Mutating a nanobody against a Streptomyces VOC family protein

The target is a VOC family protein from Streptomyces: MSALDFYAHVATRGDALGAGLGADPDAWEAVLGAQCLDVPGGGLLRRDYGLVEINFSVGQPGRQGRMACFGFGVKIQPLLYVPSADMVPPALTQKHGDFATRVRFGELQAAILALGHTIELDTDNTSRDTDCYRVSDSAARIHVITDPDPYGSGAPDPDGHQVGDVWSIDL

The starting nanobody, numbered sequentially, is the first reference: QVQLVESGGGLVQPRGSLRLSCAASGFTPSINYMSWYRQAPGKEREMVSTITISGGRTNYSDSVKGRFTISRDNAKNTVYLHMNSLKPEDTAVYYCNAGSPFPGPWGQGTQVTVSS

Predicted complex (target, then binder):
Amino acid sequence: MSALDFYAHVATRGDALGAGLGADPDAWEAVLGAQCLDVPGGGLLRRDYGLVEINFSVGQPGRQGRMACFGFGVKIQPLLYVPSADMVPPALTQKHGDFATRVRFGELQAAILALGHTIELDTDNTSRDTDCYRVSDSAARIHVITDPDPYGSGAPDPDGHQVGDVWSIDL
Amino acid sequence: QVQLVESGGGLVQPRGSLRLSCAASGFTPSINYMSWYRQAPGKEREMVSTITISGGRTNYSDSVKGRFTISRDNAKNTVYLHMNSLKPEDTAVYYCNAGSPFPGPWGQGTQVTVSS
């Protein structure tokens, strides 16, 4: 299984190794491991595994007093400047192999289409520097870079961004 | 490098209102989640509210639920914290943070002081 297969799975199925929305912190730890940075506060918890960042809260409907994932993201862009060994949890490299520093939207789109899903522009969630796409039968959003000169200087971006790079996949 | 810049703090009376802004300067990444945190003197920094960029899901700490509202402006990559019914216990430096891809330290924040 490749890293591209992982990204397409998240985009279409909404989970990382079987953990997704509604999963508690122990379920996420079981699939990604214990090596993470947690930032707690007031019934909220952000857990950062590098490539994967998870947000938990108490007070979800039907989950009185229990902490559950209400969103998570796959943060692809930092692979351009942070070594993959520092960004990618070992559980993901063990299953999916090497994670390239760059993911092109055309490649991800083709993989998603091959899984039988469609993609369309989500105009409500565009930003100045990215387009947002939604995937059929999925809560996922894909953010794709649209501005090659983010500083407006006329010089190449020092982090090496290119139009068409996948920035993130967010649930 | 991207900076998140907090603004809108100040001195207010109890039961007053403020609106905090969190704006990106420089390259504006697709921000997975935007969160407001606060830190009172002598206390640990705590998460106050979070919003997903996609789908508009929001959550709040129990201490601010019903009084604070987080919102976003899609065109400006700006997130707001609307604070109503302010109490002296809300006095803190307020920070915004998007988590990744911002591996750097916290910004300077914006001071909110609710007079007692």
């Amino acid at each position: 299984m490749s890293a591209l297969d992982f990204y397409a799975h998240v985009a279409t199925r909404g989970d990382a190794l079987g953990a997704g929305l509604g999963a508690d912190p122990d379920a996420w730890e079981a699939v990604l491991g214990a090596q993470c940075l947690d930032v707690p506060g007031g019934g909220l918890l952000r857990r950062d595994y590098g490539l994967v960042e998870i947000n938990f809260s108490v007070g979800q409907p039907g989950r009185q007093g229990r902490m559950a994932c209400f969103g998570f993201g796959v943060k692809i862009q930092p692979l351009l400047y942070v070594p993959s060994a520092d960004m990618v949890p070992p559980a993901l490299t063990q299953k999916h192999g090497d994670f390239a520093t760059r993911v092109r939207f055309g490649e991800l789109q083709a993989a998603i289409l091959a899984l039988g899903h469609t993609i369309e522009l989500d105009t409500d969630n565009t930003s100045r520097d990215t387009d947002c796409y939604r995937v059929s039968d999925s809560a996922a959003r894909i953010h794709v870079i649209t501005d090659p000169d983010p500083y407006g200087s006329g010089a190449p971006d020092p982090d090496g961004h290119q139009v068409g790079d996948v920035w993130s996949i967010d649930l | 490098q991207v900076q998140l810049v907090e603004s809108g703090g100040g001195l207010v009376q109890p039961r007053g209102s403020l609106r905090l802004s969190c704006a990106a300067s420089g390259f504006t990444p697709s921000i997975n989640y935007m969160s407001w945190y606060r830190q009172a003197p002598g206390k640990e920094r705590e998460m106050v509210s979070t919003i997903t960029i996609s789908g508009g899901r929001t959550n709040y700490s129990d201490s601010v639920k019903g009084r604070f509202t987080i919102s976003r402006d899609n065109a400006k990559n700006t997130v707001y914290l609307h604070m109503n019914s302010l109490k002296p216990e809300d006095t803190a430096v307020y920070y915004c943070n998007a988590g990744s891809p911002f591996p750097g330290p916290w910004g300077q924040g914006t001071q909110v002081t609710v007079s007692s």

All structures here are computer models, and all binding effects are predicted from them rather than measured.

1. T50D+S54R+G99S replaces residues that touch target F70, contact R141 and H143, and graze R46 and E53, respectively. Is predicted binding improved or set back? Set back, with no reliable placement on the target. Aspartate beside an aromatic ring, or arginine beside target R141, could be responsible.

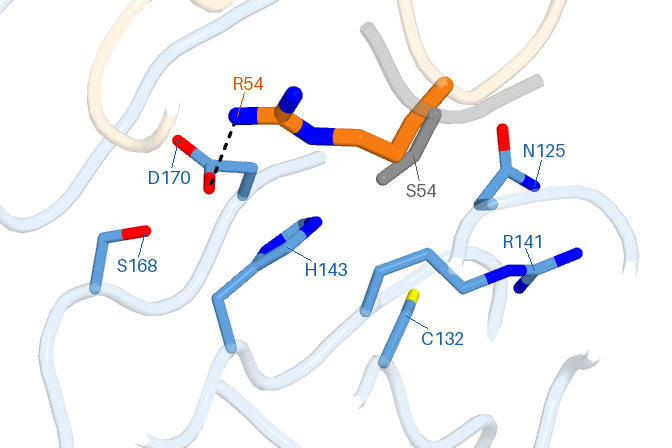
S54R near target R141 and H143, with the old side chain gray, the new one orange and target residues blue. Here and below, any dashes link polar atoms that lie close in one sampled model; the text follows the consensus of the predictions, so the two can differ.

2. N32Y+Y33L alters CDR1, where N32 contacts target S168 and D170, and Y33 lies against N55, G71 and F72. Does it raise predicted binding? No, it lowers it, and the binding mode becomes uncertain. Losing the hydrogen bonds from N32 to target S168 and Y33 to the F72 backbone may contribute.

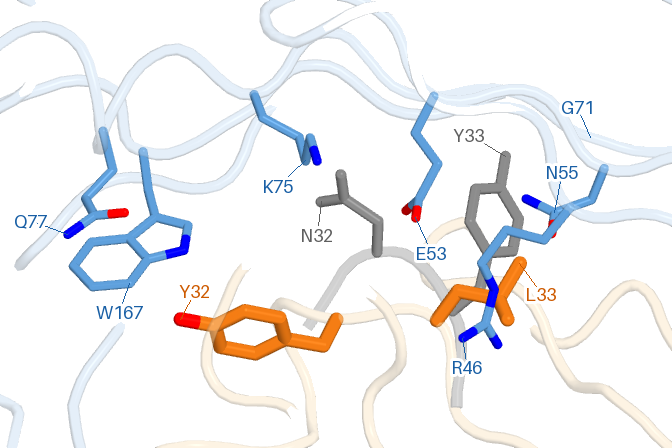
N32Y+Y33L with target N55, G71 and W167.

3. S30I+T50S+R57N changes residues that meet target H143 and W167, touch F70, and hydrogen-bond to the F70 and L171 backbones, respectively. Is the interaction likely to be reinforced? No, likely undermined, and no dependable pose emerges. Isoleucine may crowd the serine's site, though no mutation is isolated.

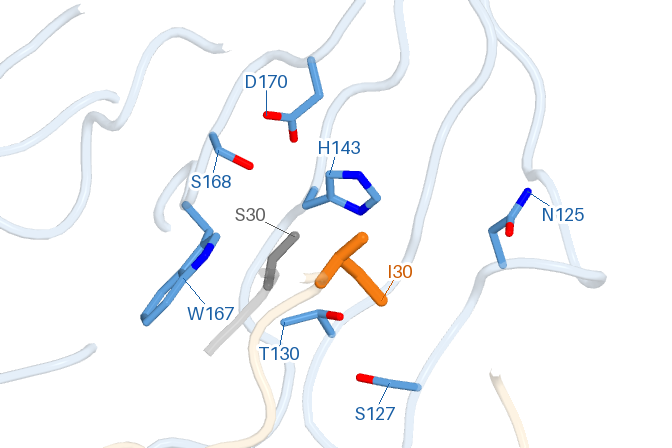
S30I with target T130, H143 and W167.

4. G99A adds a methyl group where CDR3 only brushes target R46 and E53. Is it worth pursuing for binding? Not by prediction; binding is about unchanged. Alanine stays as marginal as glycine, suggesting room for a small group, while binder S54 loses its hydrogen bond to target H143.

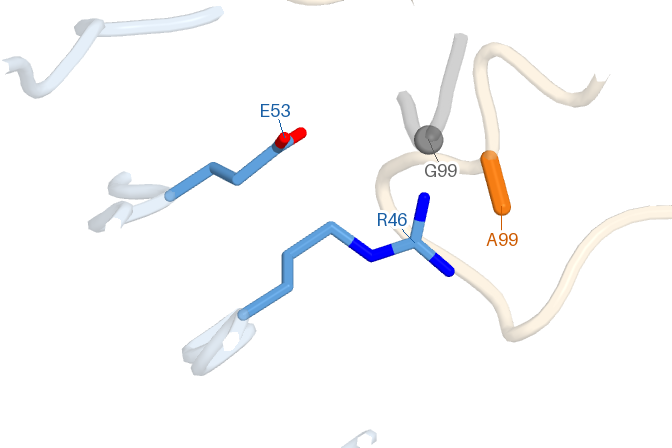
G99A with target R46 and E53.

5. F27E+N32K+T50V removes a ring nestled among target D129, P150, Y151, H161 and W167, and alters the contacts with S168, D170 and F70. Is this a predicted improvement or a regression? A regression, without a trustworthy pose. Glutamate plausibly suits this largely nonpolar patch poorly, especially beside target D129.

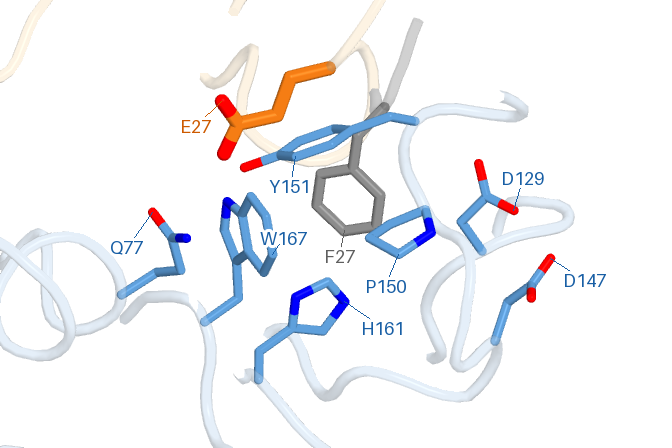
F27E with target D129, P150, Y151 and W167.

6. F27L+S100F replaces that same ring and a serine hydrogen-bonded to target K75. Does modelled binding rise? No, it stays about flat. Leucine retains only target P150 and Y151, while F100 rests against K75 and P78. New contacts, including binder P103 with target L37, may offset the loss.

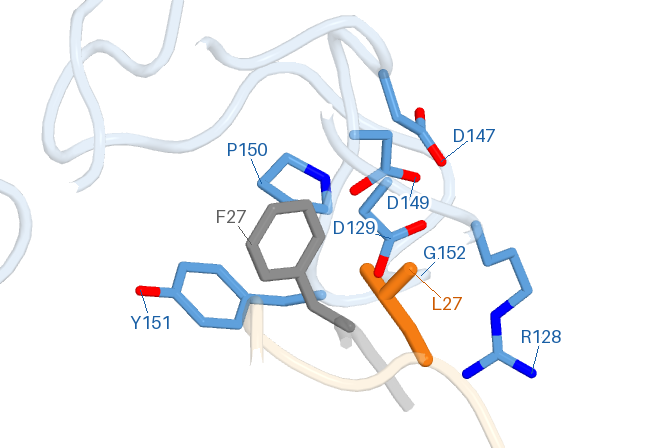
F27L with target D129, P150 and Y151.

7. T28N+P29Y+S100W changes residues that skim target R128 and D129, touch W167, and bond to K75, respectively. Is the interaction likely to be strengthened? No, likely left as is. N28 meets target D129 and W100 reaches M87, but Y29 finds no stable partner and binder S54 loses its bond to H143, so the changes may cancel.

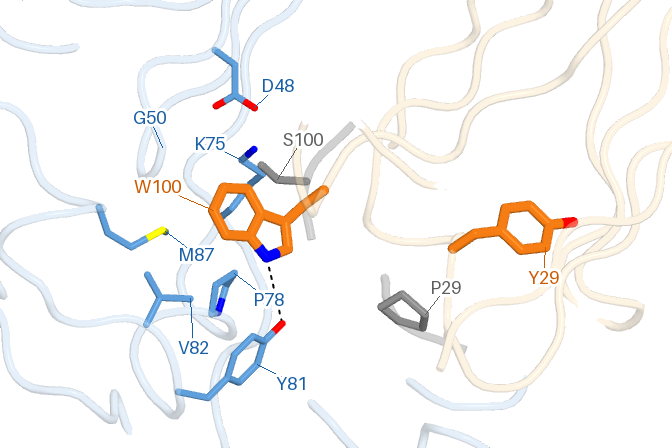
S100W and P29Y with target K75, P78 and M87.

8. G26R+P29T replaces a glycine at the fringe of target R128, P150 and Y151, and the proline against W167. Is this candidate worth pursuing? Not for predicted binding, which holds level. R26 hydrogen-bonds to the target Y151 backbone and T29 keeps W167, but binder S100 loses its bond to K75, perhaps an even trade.

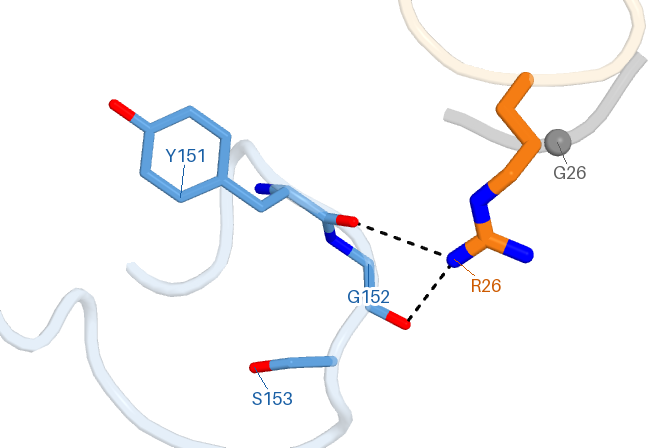
G26R near target Y151, with the old binder laid onto the new pose.

9. P29E+G55R+G99D puts charges at positions that touch target W167, graze N125, and graze R46 and E53. Is an improvement or a regression expected? A regression, and the model cannot settle on a pose. The new acids may be repelled by target D129 and E53.

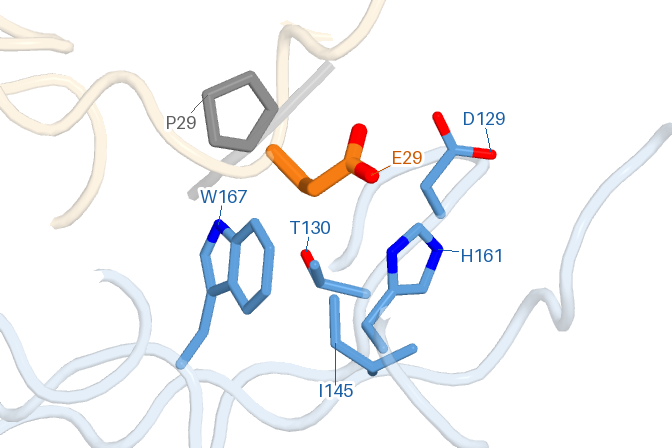
P29E with target D129 and W167.

10. S54F+R57N alters CDR2, where S54 contacts target R141 and H143, and R57 bonds to the F70 and L171 backbones. Does it raise predicted binding? It does, greatly, and this candidate becomes the reference. The nanobody shifts, with F54 against target N125 and N57 lacking a lasting contact. Binder T28, S30 and M47 gain hydrogen bonds to target S127, N125 and P40, respectively. This reseating may explain the gain, but neither mutation can be credited alone.

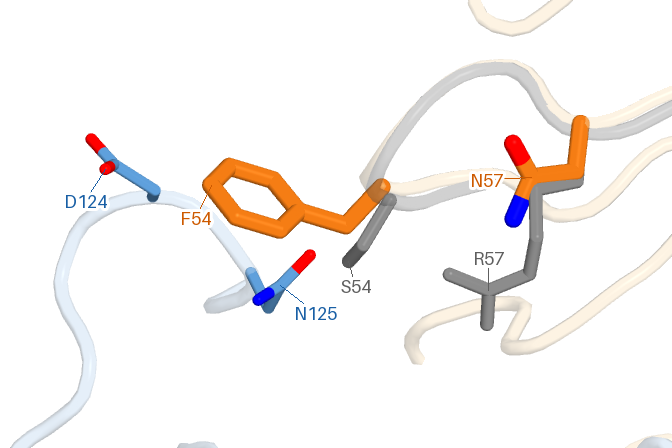
S54F+R57N near target D124 and N125, with the old binder laid onto the new pose.

11. P29L+G99Y enlarges the residue against target W167 and the glycine bordering R46 and E53. Is the interaction likely to be reinforced? No, likely much weakened. The pose moves, L29 only skims target S127 and T130, and Y99 has no consistent partner. Added bulk may displace CDR1, since binder T28 loses its backbone bonds to target S127 and D129.

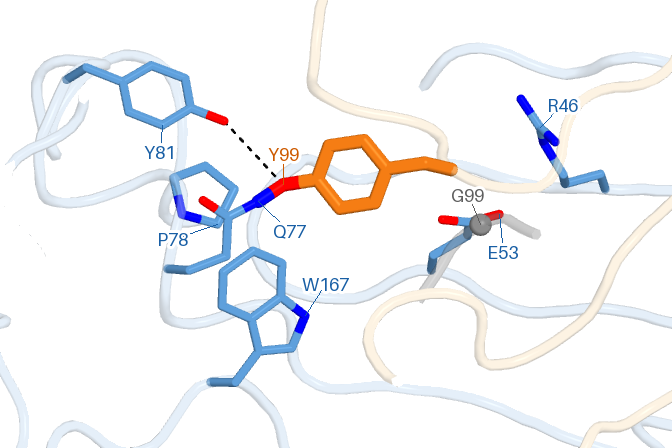
G99Y with target R46 and E53.

12. P29D+N32S+Y33T changes residues that now touch target W167, rest against D170 and brush N55, respectively. Is it worth pursuing? No, it is predicted to bind far worse, with no credible pose. An acid near target D129 and smaller side chains at the other positions may together loosen CDR1.

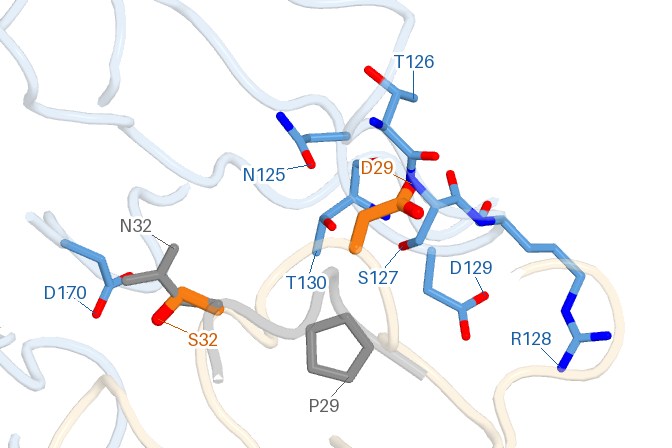
P29D and N32S near target D129 and D170, with the variant laid onto the earlier design's pose.

13. F54L swaps the ring against target N125 for a branched aliphatic side chain. Does predicted binding improve or regress? It improves, making this the reference. L54 keeps target N125 and adds R141, suggesting that leucine fits between them better. Binder Q1 and S61 also gain contacts with target Y81 and G42.

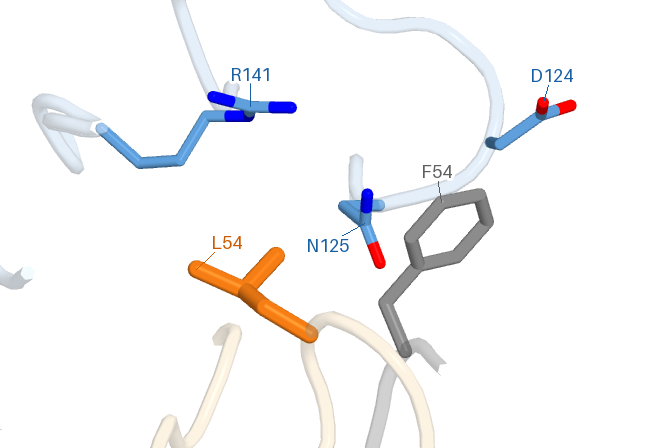
F54L with target N125 and R141.

14. S100M+P101W enlarges CDR3, where S100 now grazes target D48 and E53, and P101 touches P78. Does computed binding go up? No, it falls sharply, and the placement becomes unreliable. Large residues were tolerated at binder position 100 in the earlier pose, so the bulk or lost proline rigidity at 101 is a suspect.

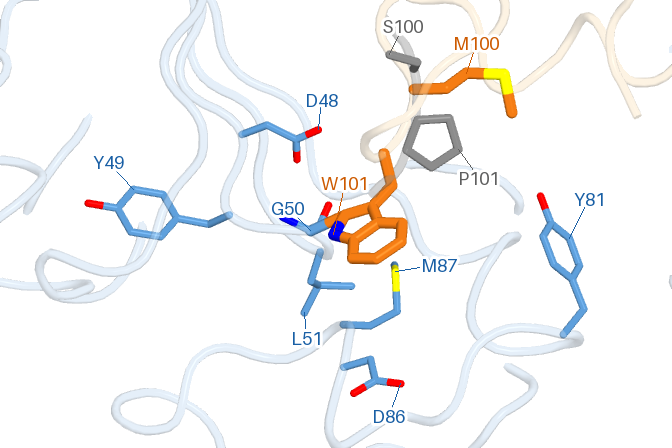
S100M+P101W with target D48, Y81 and M87.

15. L54E+N59H+P101V changes residues that contact target N125 and R141; S57, Q60 and F70; and P78, respectively. Is the interaction likely to be reinforced? Yes, likely reinforced, and this becomes the reference. E54 forms a salt bridge with target R141 and a hydrogen bond to H143. H59 keeps the bond to target S57 and lies against Q60 and F70, while V101 only brushes Q77. Charge pairing is an appealing explanation, though it is not isolated.

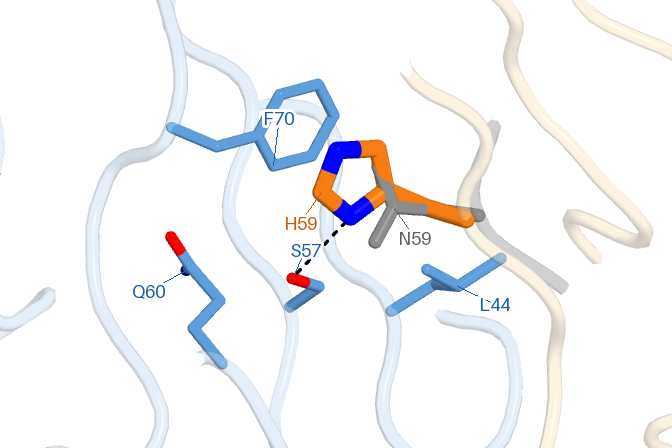
N59H with target S57, Q60 and F70.

16. T28P+T50I+G99K replaces residues that hydrogen-bond to target S127 and D129, touch F70, and skirt R46 and E53, respectively. Is this candidate worth pursuing? No, it is expected to bind worse. I50 adds target N55 and K99 merely grazes R46, while P28 has no persistent contact. Proline lacks threonine's hydroxyl and backbone NH, which may explain why neighbouring bonds, from binder G26 to target R128 and S30 to T130, also disappear.

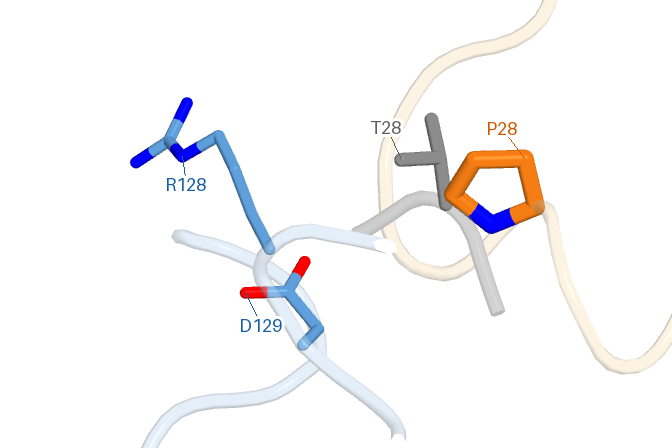
T28P with target R128 and D129.

17. P29V+E54F replaces the proline against target W167 and the glutamate paired with R141 and H143. Is the prediction an improvement or a regression? A large regression, with no convincing pose. Phenylalanine cannot form the salt bridge, but an earlier reference accommodated it, so valine or the changed surroundings may share responsibility.

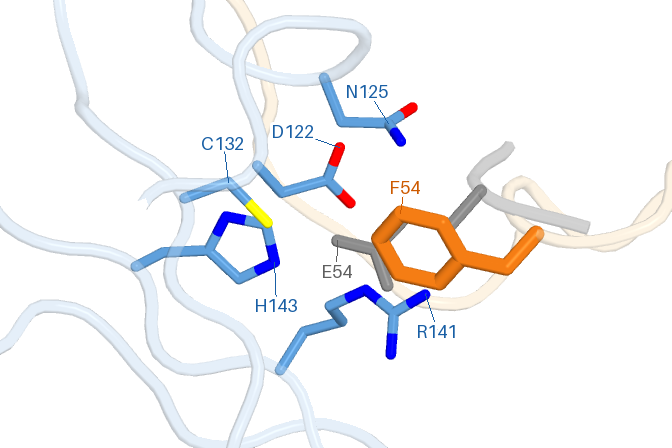
E54F with target N125, R141 and H143.

18. P29N puts a polar amide in place of the proline against target W167. Does it raise predicted binding? No, binding is essentially flat. N29 turns to target S127, while binder S30 picks up W167 and Y33 bonds to E53. These gains seem to balance hydrogen bonds lost by binder G26 and T28.

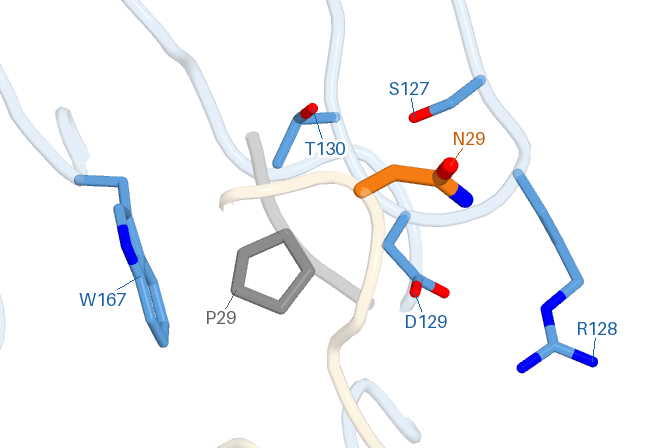
P29N with target S127, D129 and W167.

The best design is candidate 15, which carries S54E+R57N+N59H+P101V, has a confidently modelled interface and is predicted to bind far better than the start: QVQLVESGGGLVQPRGSLRLSCAASGFTPSINYMSWYRQAPGKEREMVSTITIEGGNTHYSDSVKGRFTISRDNAKNTVYLHMNSLKPEDTAVYYCNAGSVFPGPWGQGTQVTVSS

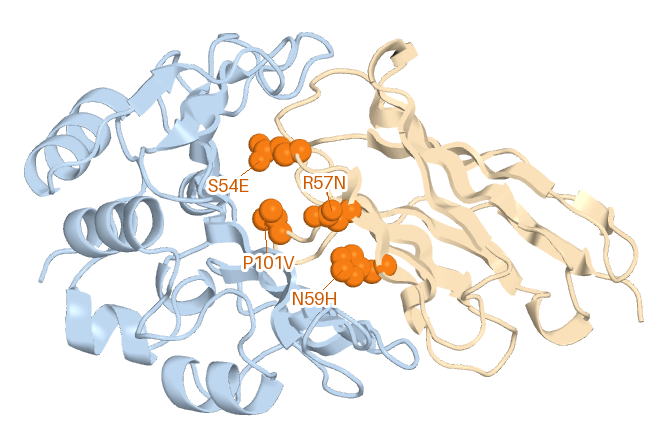
The final complex, with the target pale blue, the binder pale orange and side chains that differ from the start as orange spheres.

What does this target want from a binder? In CDR1, the predictions favor a hydrophobic residue at 27 against target P150 and Y151, small hydroxyl-bearing T28 and S30 for hydrogen bonds along target S127 to T130, N32 at target D170, and aromatic Y33 over target F70 to F72. Position 29 tolerates some neutral polar replacements.

In CDR2, they favor glutamate at 54 beside target R141 and H143, in company with N57 and H59; leucine also outperforms phenylalanine there. Binder T50, T52 and H59 surround target F70, while framework Y37, M47, S61 and D62 hold the target stretch from V39 to R46.

The predictions argue against proline at 28, acids at 27 or 29, bulky or charged residues at 99, tryptophan at 101, and replacing N32, Y33 or T50. Each of these warnings comes from combined mutations, so the individual blame remains uncertain.